Target, a bacterial nucleotidyl transferase of the AbiEii/AbiGii toxin family: MNGSETCFAKLLTSLHLMDDLFQAFDKAGVRYLLIGGQAMRLFGMPRYSMDWDFLIPPRDAQNFSKLNDVLDAEFDVPLEMLGPNGENFVQTYQTRWGVLQFHLGIPGVPRFDAAESAGVIRQTENGTAVKCLSGPNLLAAKKAAARPQDQADIEFLMELQRLGKLT

Starting design, an 82-residue minibinder: MTLSEKIDALVELVIKVYKKFKDGKLTPKEALEEADKEFDKWAKKNGLDLDKDEELQILKFGVLVFVRVAVKNGDPDFLFQN

Co-folded model of the target and the binder:
Amino acid sequence: MNGSETCFAKLLTSLHLMDDLFQAFDKAGVRYLLIGGQAMRLFGMPRYSMDWDFLIPPRDAQNFSKLNDVLDAEFDVPLEMLGPNGENFVQTYQTRWGVLQFHLGIPGVPRFDAAESAGVIRQTENGTAVKCLSGPNLLAAKKAAARPQDQADIEFLMELQRLGKLT
Amino acid sequence: MTLSEKIDALVELVIKVYKKFKDGKLTPKEALEEADKEFDKWAKKNGLDLDKDEELQILKFGVLVFVRVAVKNGDPDFLFQN
Repeated sequence: MNGSETCFAKLLTSLHLMDDLFQAFDKAGVRYLLIGGQAMRLFGMPRYSMDWDFLIPPRDAQNFSKLNDVLDAEFDVPLEMLGPNGENFVQTYQTRWGVLQFHLGIPGVPRFDAAESAGVIRQTENGTAVKCLSGPNLLAAKKAAARPQDQADIEFLMELQRLGKLT
Repeated sequence: MTLSEKIDALVELVIKVYKKFKDGKLTPKEALEEADKEFDKWAKKNGLDLDKDEELQILKFGVLVFVRVAVKNGDPDFLFQN
């Protein structure tokens, strides 16, 4: 892959630093669920994603305060709650941890509290606990999005489901 | 090997096969055959027993489905999308 050393090195740096971020989230009591391509990797899909996607409660002011305290050195504009016309539904930040995207909802997935109750703990390669969207909710999200790039993820999750391992 | 180490190695395997496909060295069918063969070679090299390891079988399914979808779509950035 041309440029692969530089791209791969940035990916490795982001992955290494993310343990620190997850630990900071846990210490601060931040409510979140990892979703998207990074969640797929923790479910065993042999892929990376350039972004770290998080689902967070859309109107929990205390949680936004915690998130902004953990992340304040990285943001010019603080993370904001869902607005009355759908403002802030997805908020994207370029950070030293890589690209972070915060989603206030995802089609196909229940409201955050239900998704959180169904959520699962997975681990990074260094054993850091990560709160993830459940397998069934991740599959539902991918099916609702149904982009061409989601097809491989959908097939992988459906294979886990066929094997009784989509948890 | 940890799951993460296996995933890192397998992503590199997929990228290598996909690059051969994009360079015109492999047809879509040949890309899948190459990924299949390279997975088994990688597993053997690392002392991993595909026939007795359900996790490894699931990882192989992931590799093969990614290659199939990637060669169908032809987008070089497909492997890194969210």

The site comprised a target loop running from Gly44 to Asp51 and a neighbouring helical face from Gln149 to Leu163. The binder's first helix lay against the loop, its third helix ran along the helical face, and its C-terminal residues reached target Arg47, Tyr48 and Met50. All structures and binding outcomes were computed from models of the complex, not measured. Each trial was compared with the best design up to that point, called the parent.

## Trial 1: position 11

Val11→Tyr was evaluated for its effect on binding, and the prediction was neutral. The tyrosine kept the valine's contacts with target Arg47 and Tyr48 but left Pro46. Binder Asp8 gained a salt bridge to target Arg41 while binder Phe80 lost its hold on target Met50, so gains and losses may have cancelled. The parent was retained.

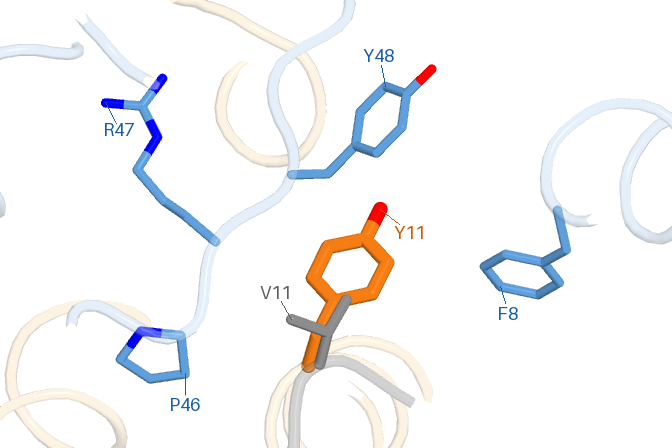
Val11→Tyr beside target Pro46, Arg47 and Tyr48, with the old side chain gray, the new one orange and target residues blue. Each close-up shows one of several predicted models, with close polar atoms joined by dashes; the description keeps to bonds found in a majority of the models.

## Trial 2: positions 58, 59 and 80

The variant combining Ile58→Leu, Leu59→Ser and Phe80→Asn was predicted to reduce affinity greatly and was dropped. In the parent, Ile58 sat against target Phe156, Leu160 and Leu163, Leu59 grazed the target loop, and Phe80 met target Leu11, Tyr48 and Met50. The variant could not be placed reliably. Loss of hydrophobic surface was a plausible cause, but no single change could be blamed.

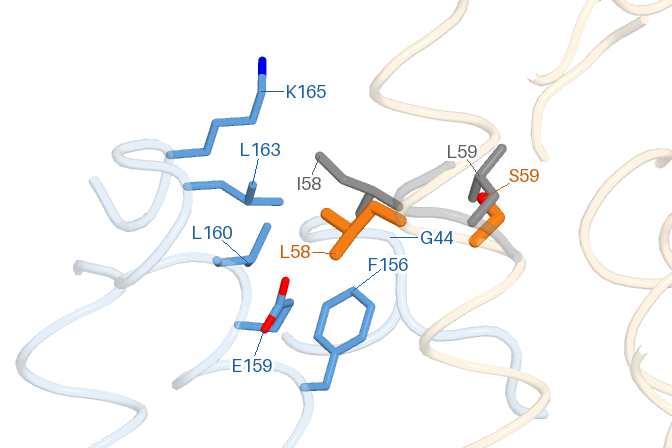
Ile58→Leu and Leu59→Ser near target Gly44, Phe156, Leu160 and Leu163.

## Trial 3: positions 29, 58 and 82

In silico, Lys29→Glu, Ile58→Lys and Asn82→Gln together lowered affinity sharply, and none was kept. Binder Lys29 had made no lasting contact, whereas Asn82 had hydrogen-bonded to target Lys142 and Arg147. No dependable binding mode emerged. A charge in place of the hydrophobic Ile58 was a reasonable suspect, although it was not tested alone.

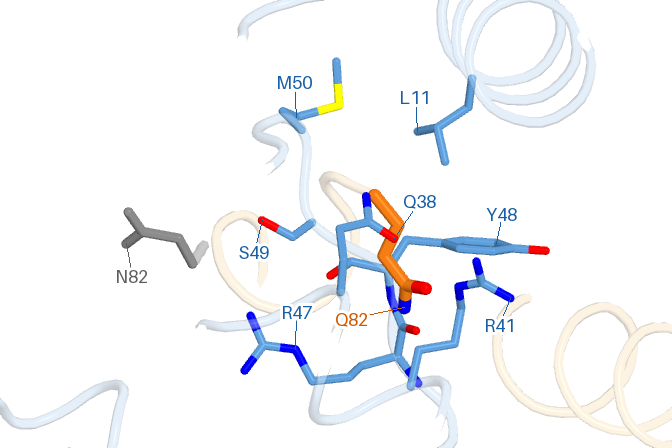
Asn82→Gln, with the variant laid onto the parent's pose, near target Arg47, Tyr48, Ser49 and Met50.

## Trial 4: position 73

Checked computationally, Asn73→Met looked like a major downgrade and was rejected. The asparagine, on the binder's third helix, had only brushed target Pro148, yet the variant's placement became uncertain. The contacts did not explain so large an effect.

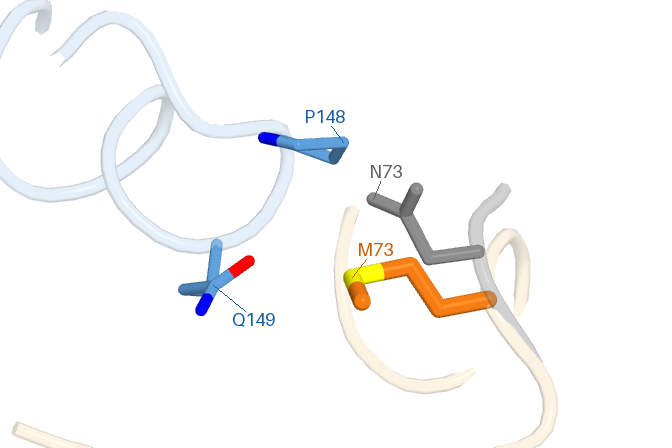
Asn73→Met beside target Pro148 and Gln149.

## Trial 5: position 66

With Phe66→Tyr, predicted binding improved greatly, and the variant became the parent. The phenylalanine on the third helix had rested against target Met45, Arg47 and Ala152. Tyrosine lay along target Met45, Pro46 and Arg47 and hydrogen-bonded to the backbone of Tyr48. The benefit probably came from keeping an aromatic ring while adding a hydroxyl able to pair with the loop's main chain.

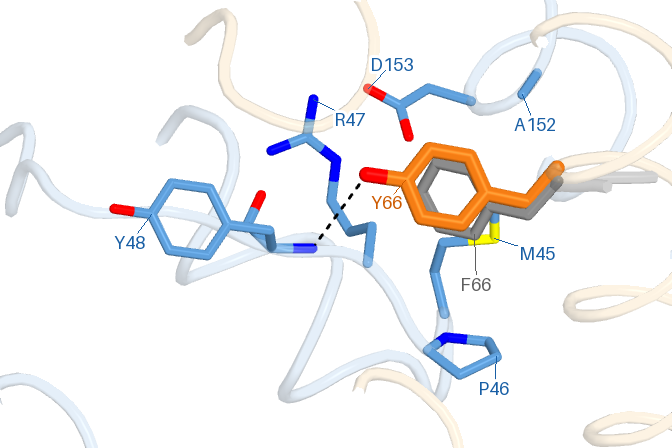
Phe66→Tyr among target Met45, Pro46, Arg47, Tyr48 and Ala152.

## Trial 6: position 59

Following Leu59→Ile, the modelled complex showed severely impaired binding, so leucine stayed. Both side chains made only glancing contact with target Gly44 and Pro46, but binder Tyr66 lost its hydrogen bond to the loop and binder Val65 left target Ala152. Isoleucine branches close to the backbone and may have altered how the third helix sat.

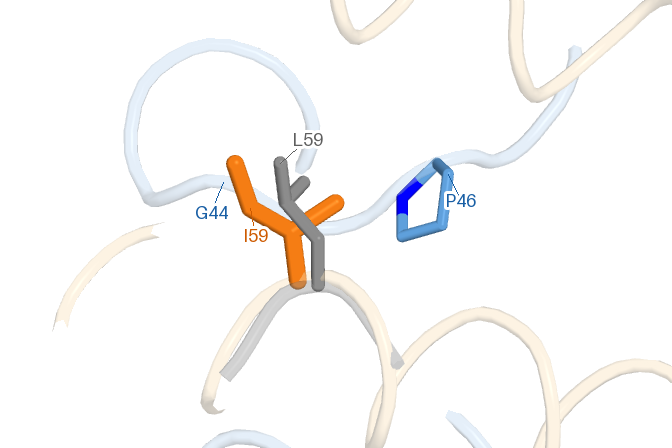
Leu59→Ile next to target Gly44 and Pro46.

## Trial 7: position 58

Ile58→Asn was assessed, and the computed verdict was strongly unfavorable. The isoleucine had covered the hydrophobic patch around target Phe156 and Leu160, and with asparagine no reliable complex was obtained. A polar amide was presumably a poor match for that surface. The parent stood.

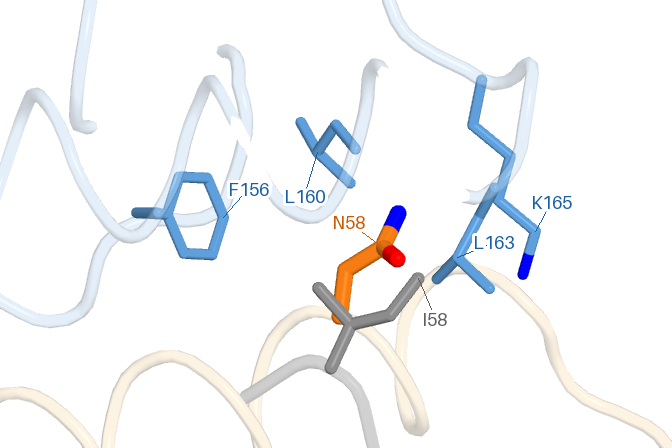
Ile58→Asn facing target Phe156, Leu160, Leu163 and Lys165.

## Trial 8: positions 66, 68 and 82

The variant carrying Tyr66→Asn, Arg68→Lys and Asn82→Asp was predicted to enhance affinity, and all three changes were carried forward. The binder shifted on the target. Its Asn66 hydrogen-bonded to the backbone of target Pro46, replacing the tyrosine's bond to Tyr48, and its Lys68 preserved the salt bridge to target Glu155.

Binder Asn82 had engaged target Asp51 and Arg147. The aspartate kept the Arg147 bond and hydrogen-bonded to target Ser49 and the backbone of Met50 and Asp51. A carboxylate accepts bonds from backbone amides well, which may have outweighed repulsion from target Asp51 and Asp53, but the contributions of the three changes were not separated.

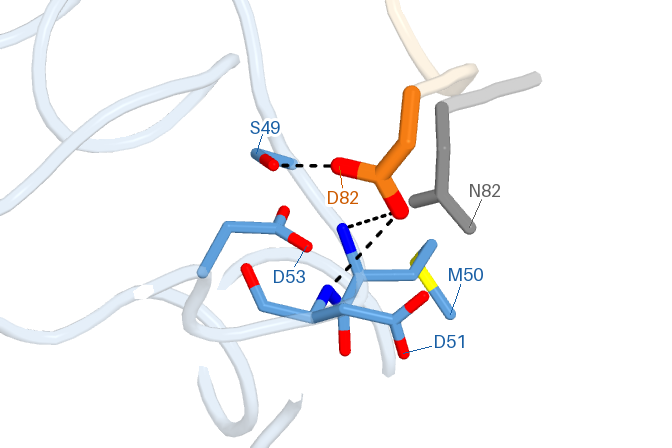
Asn82→Asp beside target Ser49, Met50, Asp51 and Asp53.

## Trial 9: position 66

In the model, Asn66→Val lowered affinity substantially, and it was discarded. Valine touched target Met45 but could not replace the hydrogen bond to the Pro46 backbone. Together with tyrosine's advantage over phenylalanine, this suggested that bonding to the loop's main chain mattered more here than side-chain size.

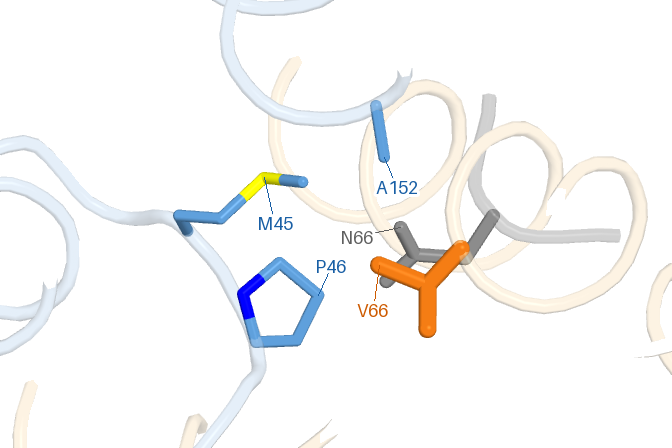
Asn66→Val near target Met45, Pro46 and Ala152.

## Trial 10: position 54

Examined in silico, Glu54→Arg made little difference, and the parent was kept. A salt bridge with target Lys165 gave way to neighbouring positive charges, while binder Asn73 gained a hydrogen bond to target Gln151. Either the salt bridge contributed little or the new bond offset its loss.

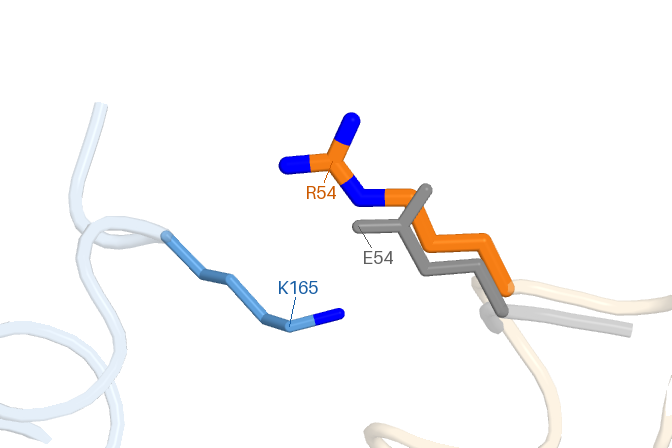
Glu54→Arg opposite target Lys165.

## Trial 11: position 80

With Phe80→Met, predicted binding suffered heavily, and phenylalanine was retained. Its ring, on the binder's fourth helix, had spanned target Met1, Thr6, Ala9 and Tyr48, whereas methionine reached only Tyr48. Losing touch with the target's N-terminal segment was a likely cause.

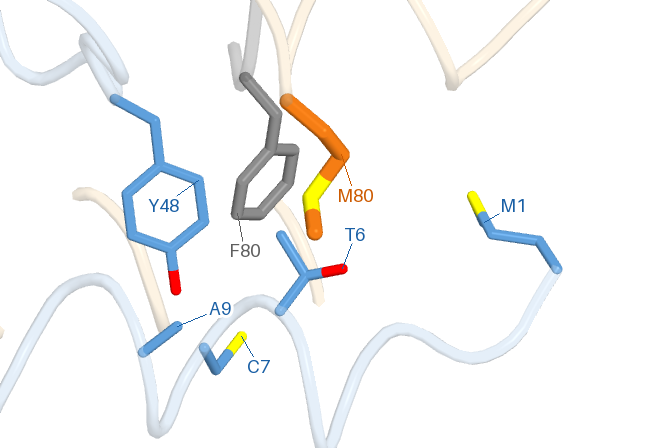
Phe80→Met near target Met1, Thr6, Ala9 and Tyr48.

## Trial 12: position 10

After Leu10→Val, the complex showed weaker computed binding, and the change was not adopted. Both residues contacted target Pro46 from the first helix. Elsewhere, contacts were both gained and lost, with binder Ile7 leaving target Arg47 and binder Val11 meeting target Pro46, for example. These shifts gave no clear explanation.

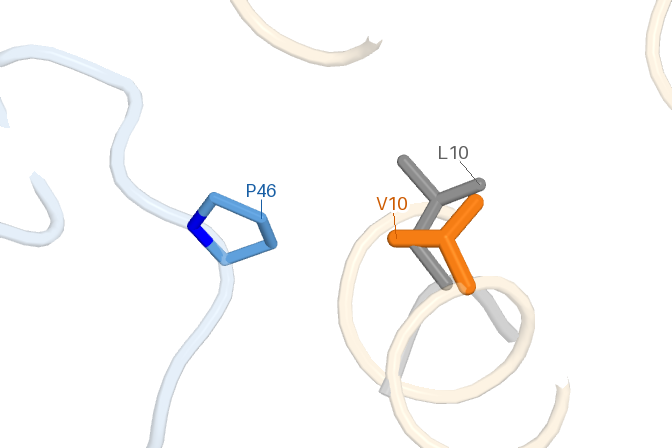
Leu10→Val beside target Pro46.

## Trial 13: position 82

Asp82→Glu was predicted to be an affinity-reducing change and was set aside. Glutamate stayed close to the negative charge of target Asp51 but lost the aspartate's hydrogen bonds to target Ser49, Met50, Asp51 and Arg147. Because the charge was unchanged, the extra methylene probably put the carboxylate out of register with the loop.

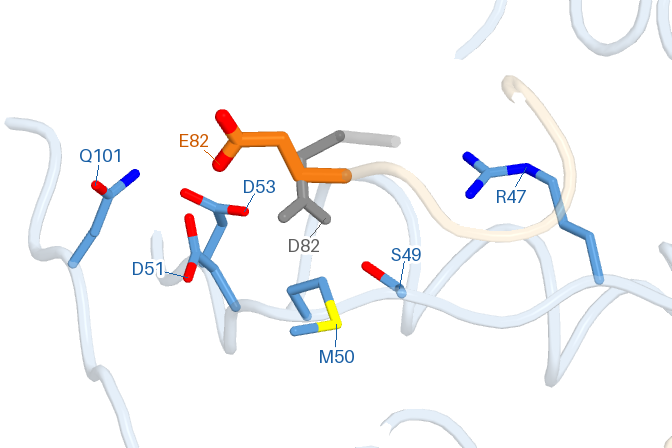
Asp82→Glu near target Ser49, Met50, Asp51 and Asp53.

## Trial 14: position 61

In silico, Phe61→Val raised affinity, and the variant became the parent. In the preceding design, the phenylalanine had contacted only target Leu163. Valine settled against target Phe156, Glu159 and Leu160, and binder Val65 gained contact with target Glu155 and Phe156. The smaller side chain apparently let the two helices fit more closely.

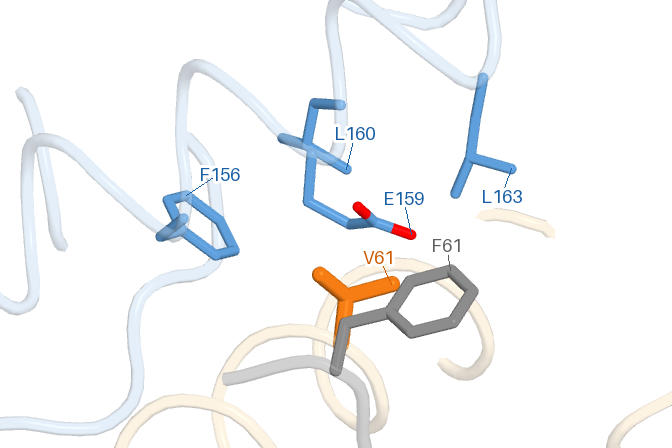
Phe61→Val against target Phe156, Glu159, Leu160 and Leu163.

## Trial 15: positions 7, 62 and 82

Modelled together, Ile7→Gln, Gly62→Met and Asp82→Thr looked like a severe downgrade and were rejected. Binder Gln7 traded some of the isoleucine's packing for hydrogen bonds to target Arg41, Gly44 and Met45. Binder Met62 pressed against the target loop and Phe156, which glycine had scarcely reached. Binder Thr82, however, lost the aspartate's hydrogen bonds and merely touched target Asp51. That loss may have dominated, though burying an amide or crowding the loop could also have been costly.

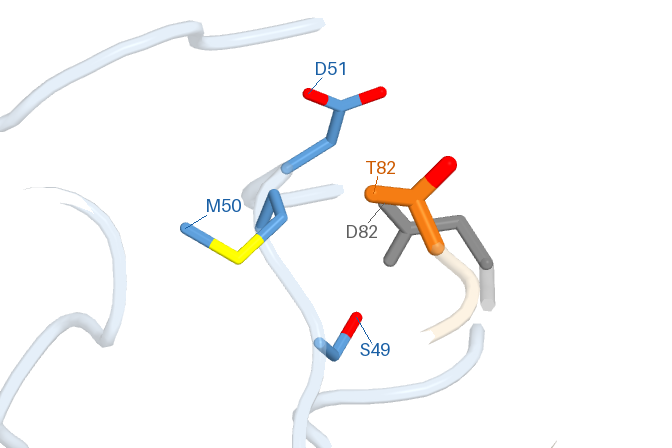
Asp82→Thr beside target Ser49, Met50 and Asp51.

## Trial 16: position 58

Ile58→Val was evaluated, and its predicted effect on binding was neutral, leaving the parent in place. Like isoleucine, valine rested on target Phe156 and Leu160. Set against the asparagine result, this suggested that the patch tolerated a shorter side chain if it remained hydrophobic.

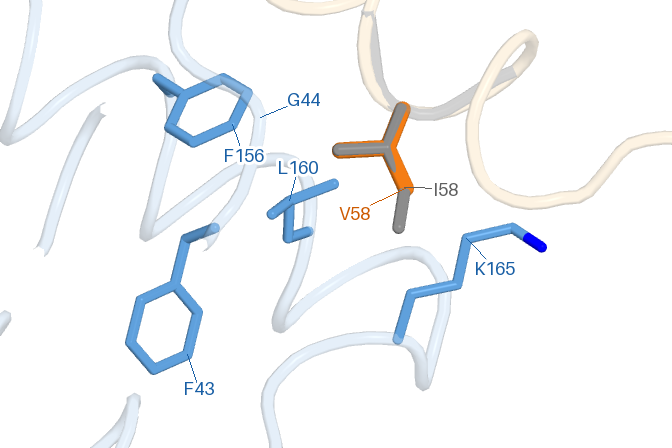
Ile58→Val facing target Phe156 and Leu160.

## Trial 17: position 80

Phe80→Val was computed to be an affinity-neutral change and was not carried forward. Valine lost target Thr6 but kept Ala9 and Tyr48 and added Met1. Unlike methionine, tested in an earlier parent, it still linked the target's N-terminal segment to the loop, which may explain why the ring was dispensable.

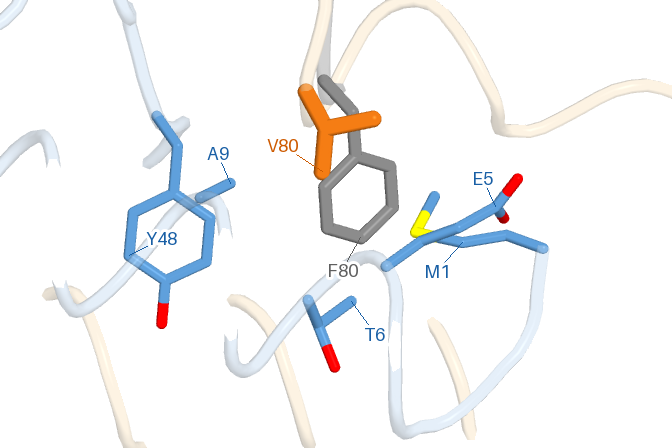
Phe80→Val near target Met1, Thr6, Ala9 and Tyr48.

## Best design and target preferences

The best design was the variant from trial 14: MTLSEKIDALVELVIKVYKKFKDGKLTPKEALEEADKEFDKWAKKNGLDLDKDEELQILKVGVLVNVKVAVKNGDPDFLFQD

It carried Phe61→Val, Phe66→Asn, Arg68→Lys and Asn82→Asp. Its interface was modelled with confidence, and its predicted binding was far better than that of the starting design.

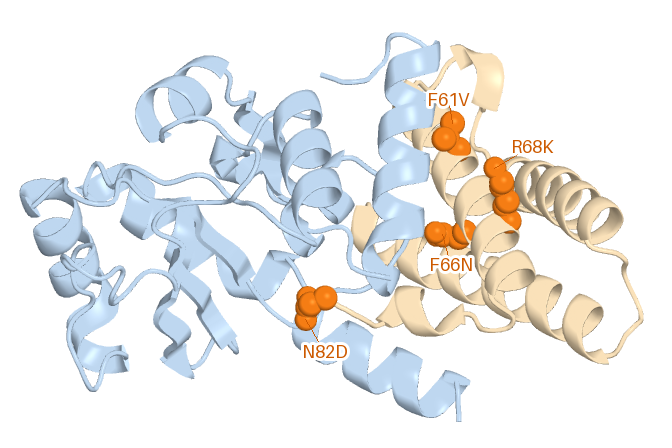
The whole final complex, with the target pale blue, the binder pale orange and side chains that differ from the start as orange spheres.

At the target loop, the predictions favored side chains that hydrogen-bonded to the main chain: asparagine or tyrosine at binder position 66 and aspartate at 82. Along the helical face, they favored compact hydrophobic residues over target Phe156 and Leu160, with isoleucine or valine at binder position 58 and valine at 61. Either lysine or arginine at binder position 68 paired with target Glu155. Binder position 80 did best with phenylalanine or valine, each bridging target Tyr48 and the N-terminal segment.

The predictions disfavored a polar residue at binder position 58, a purely hydrophobic one at 66, methionine at 80 and a longer acid at 82. They also favored keeping binder Leu10, Leu59 and Asn73, where substitutions were costly despite little direct contact with the target.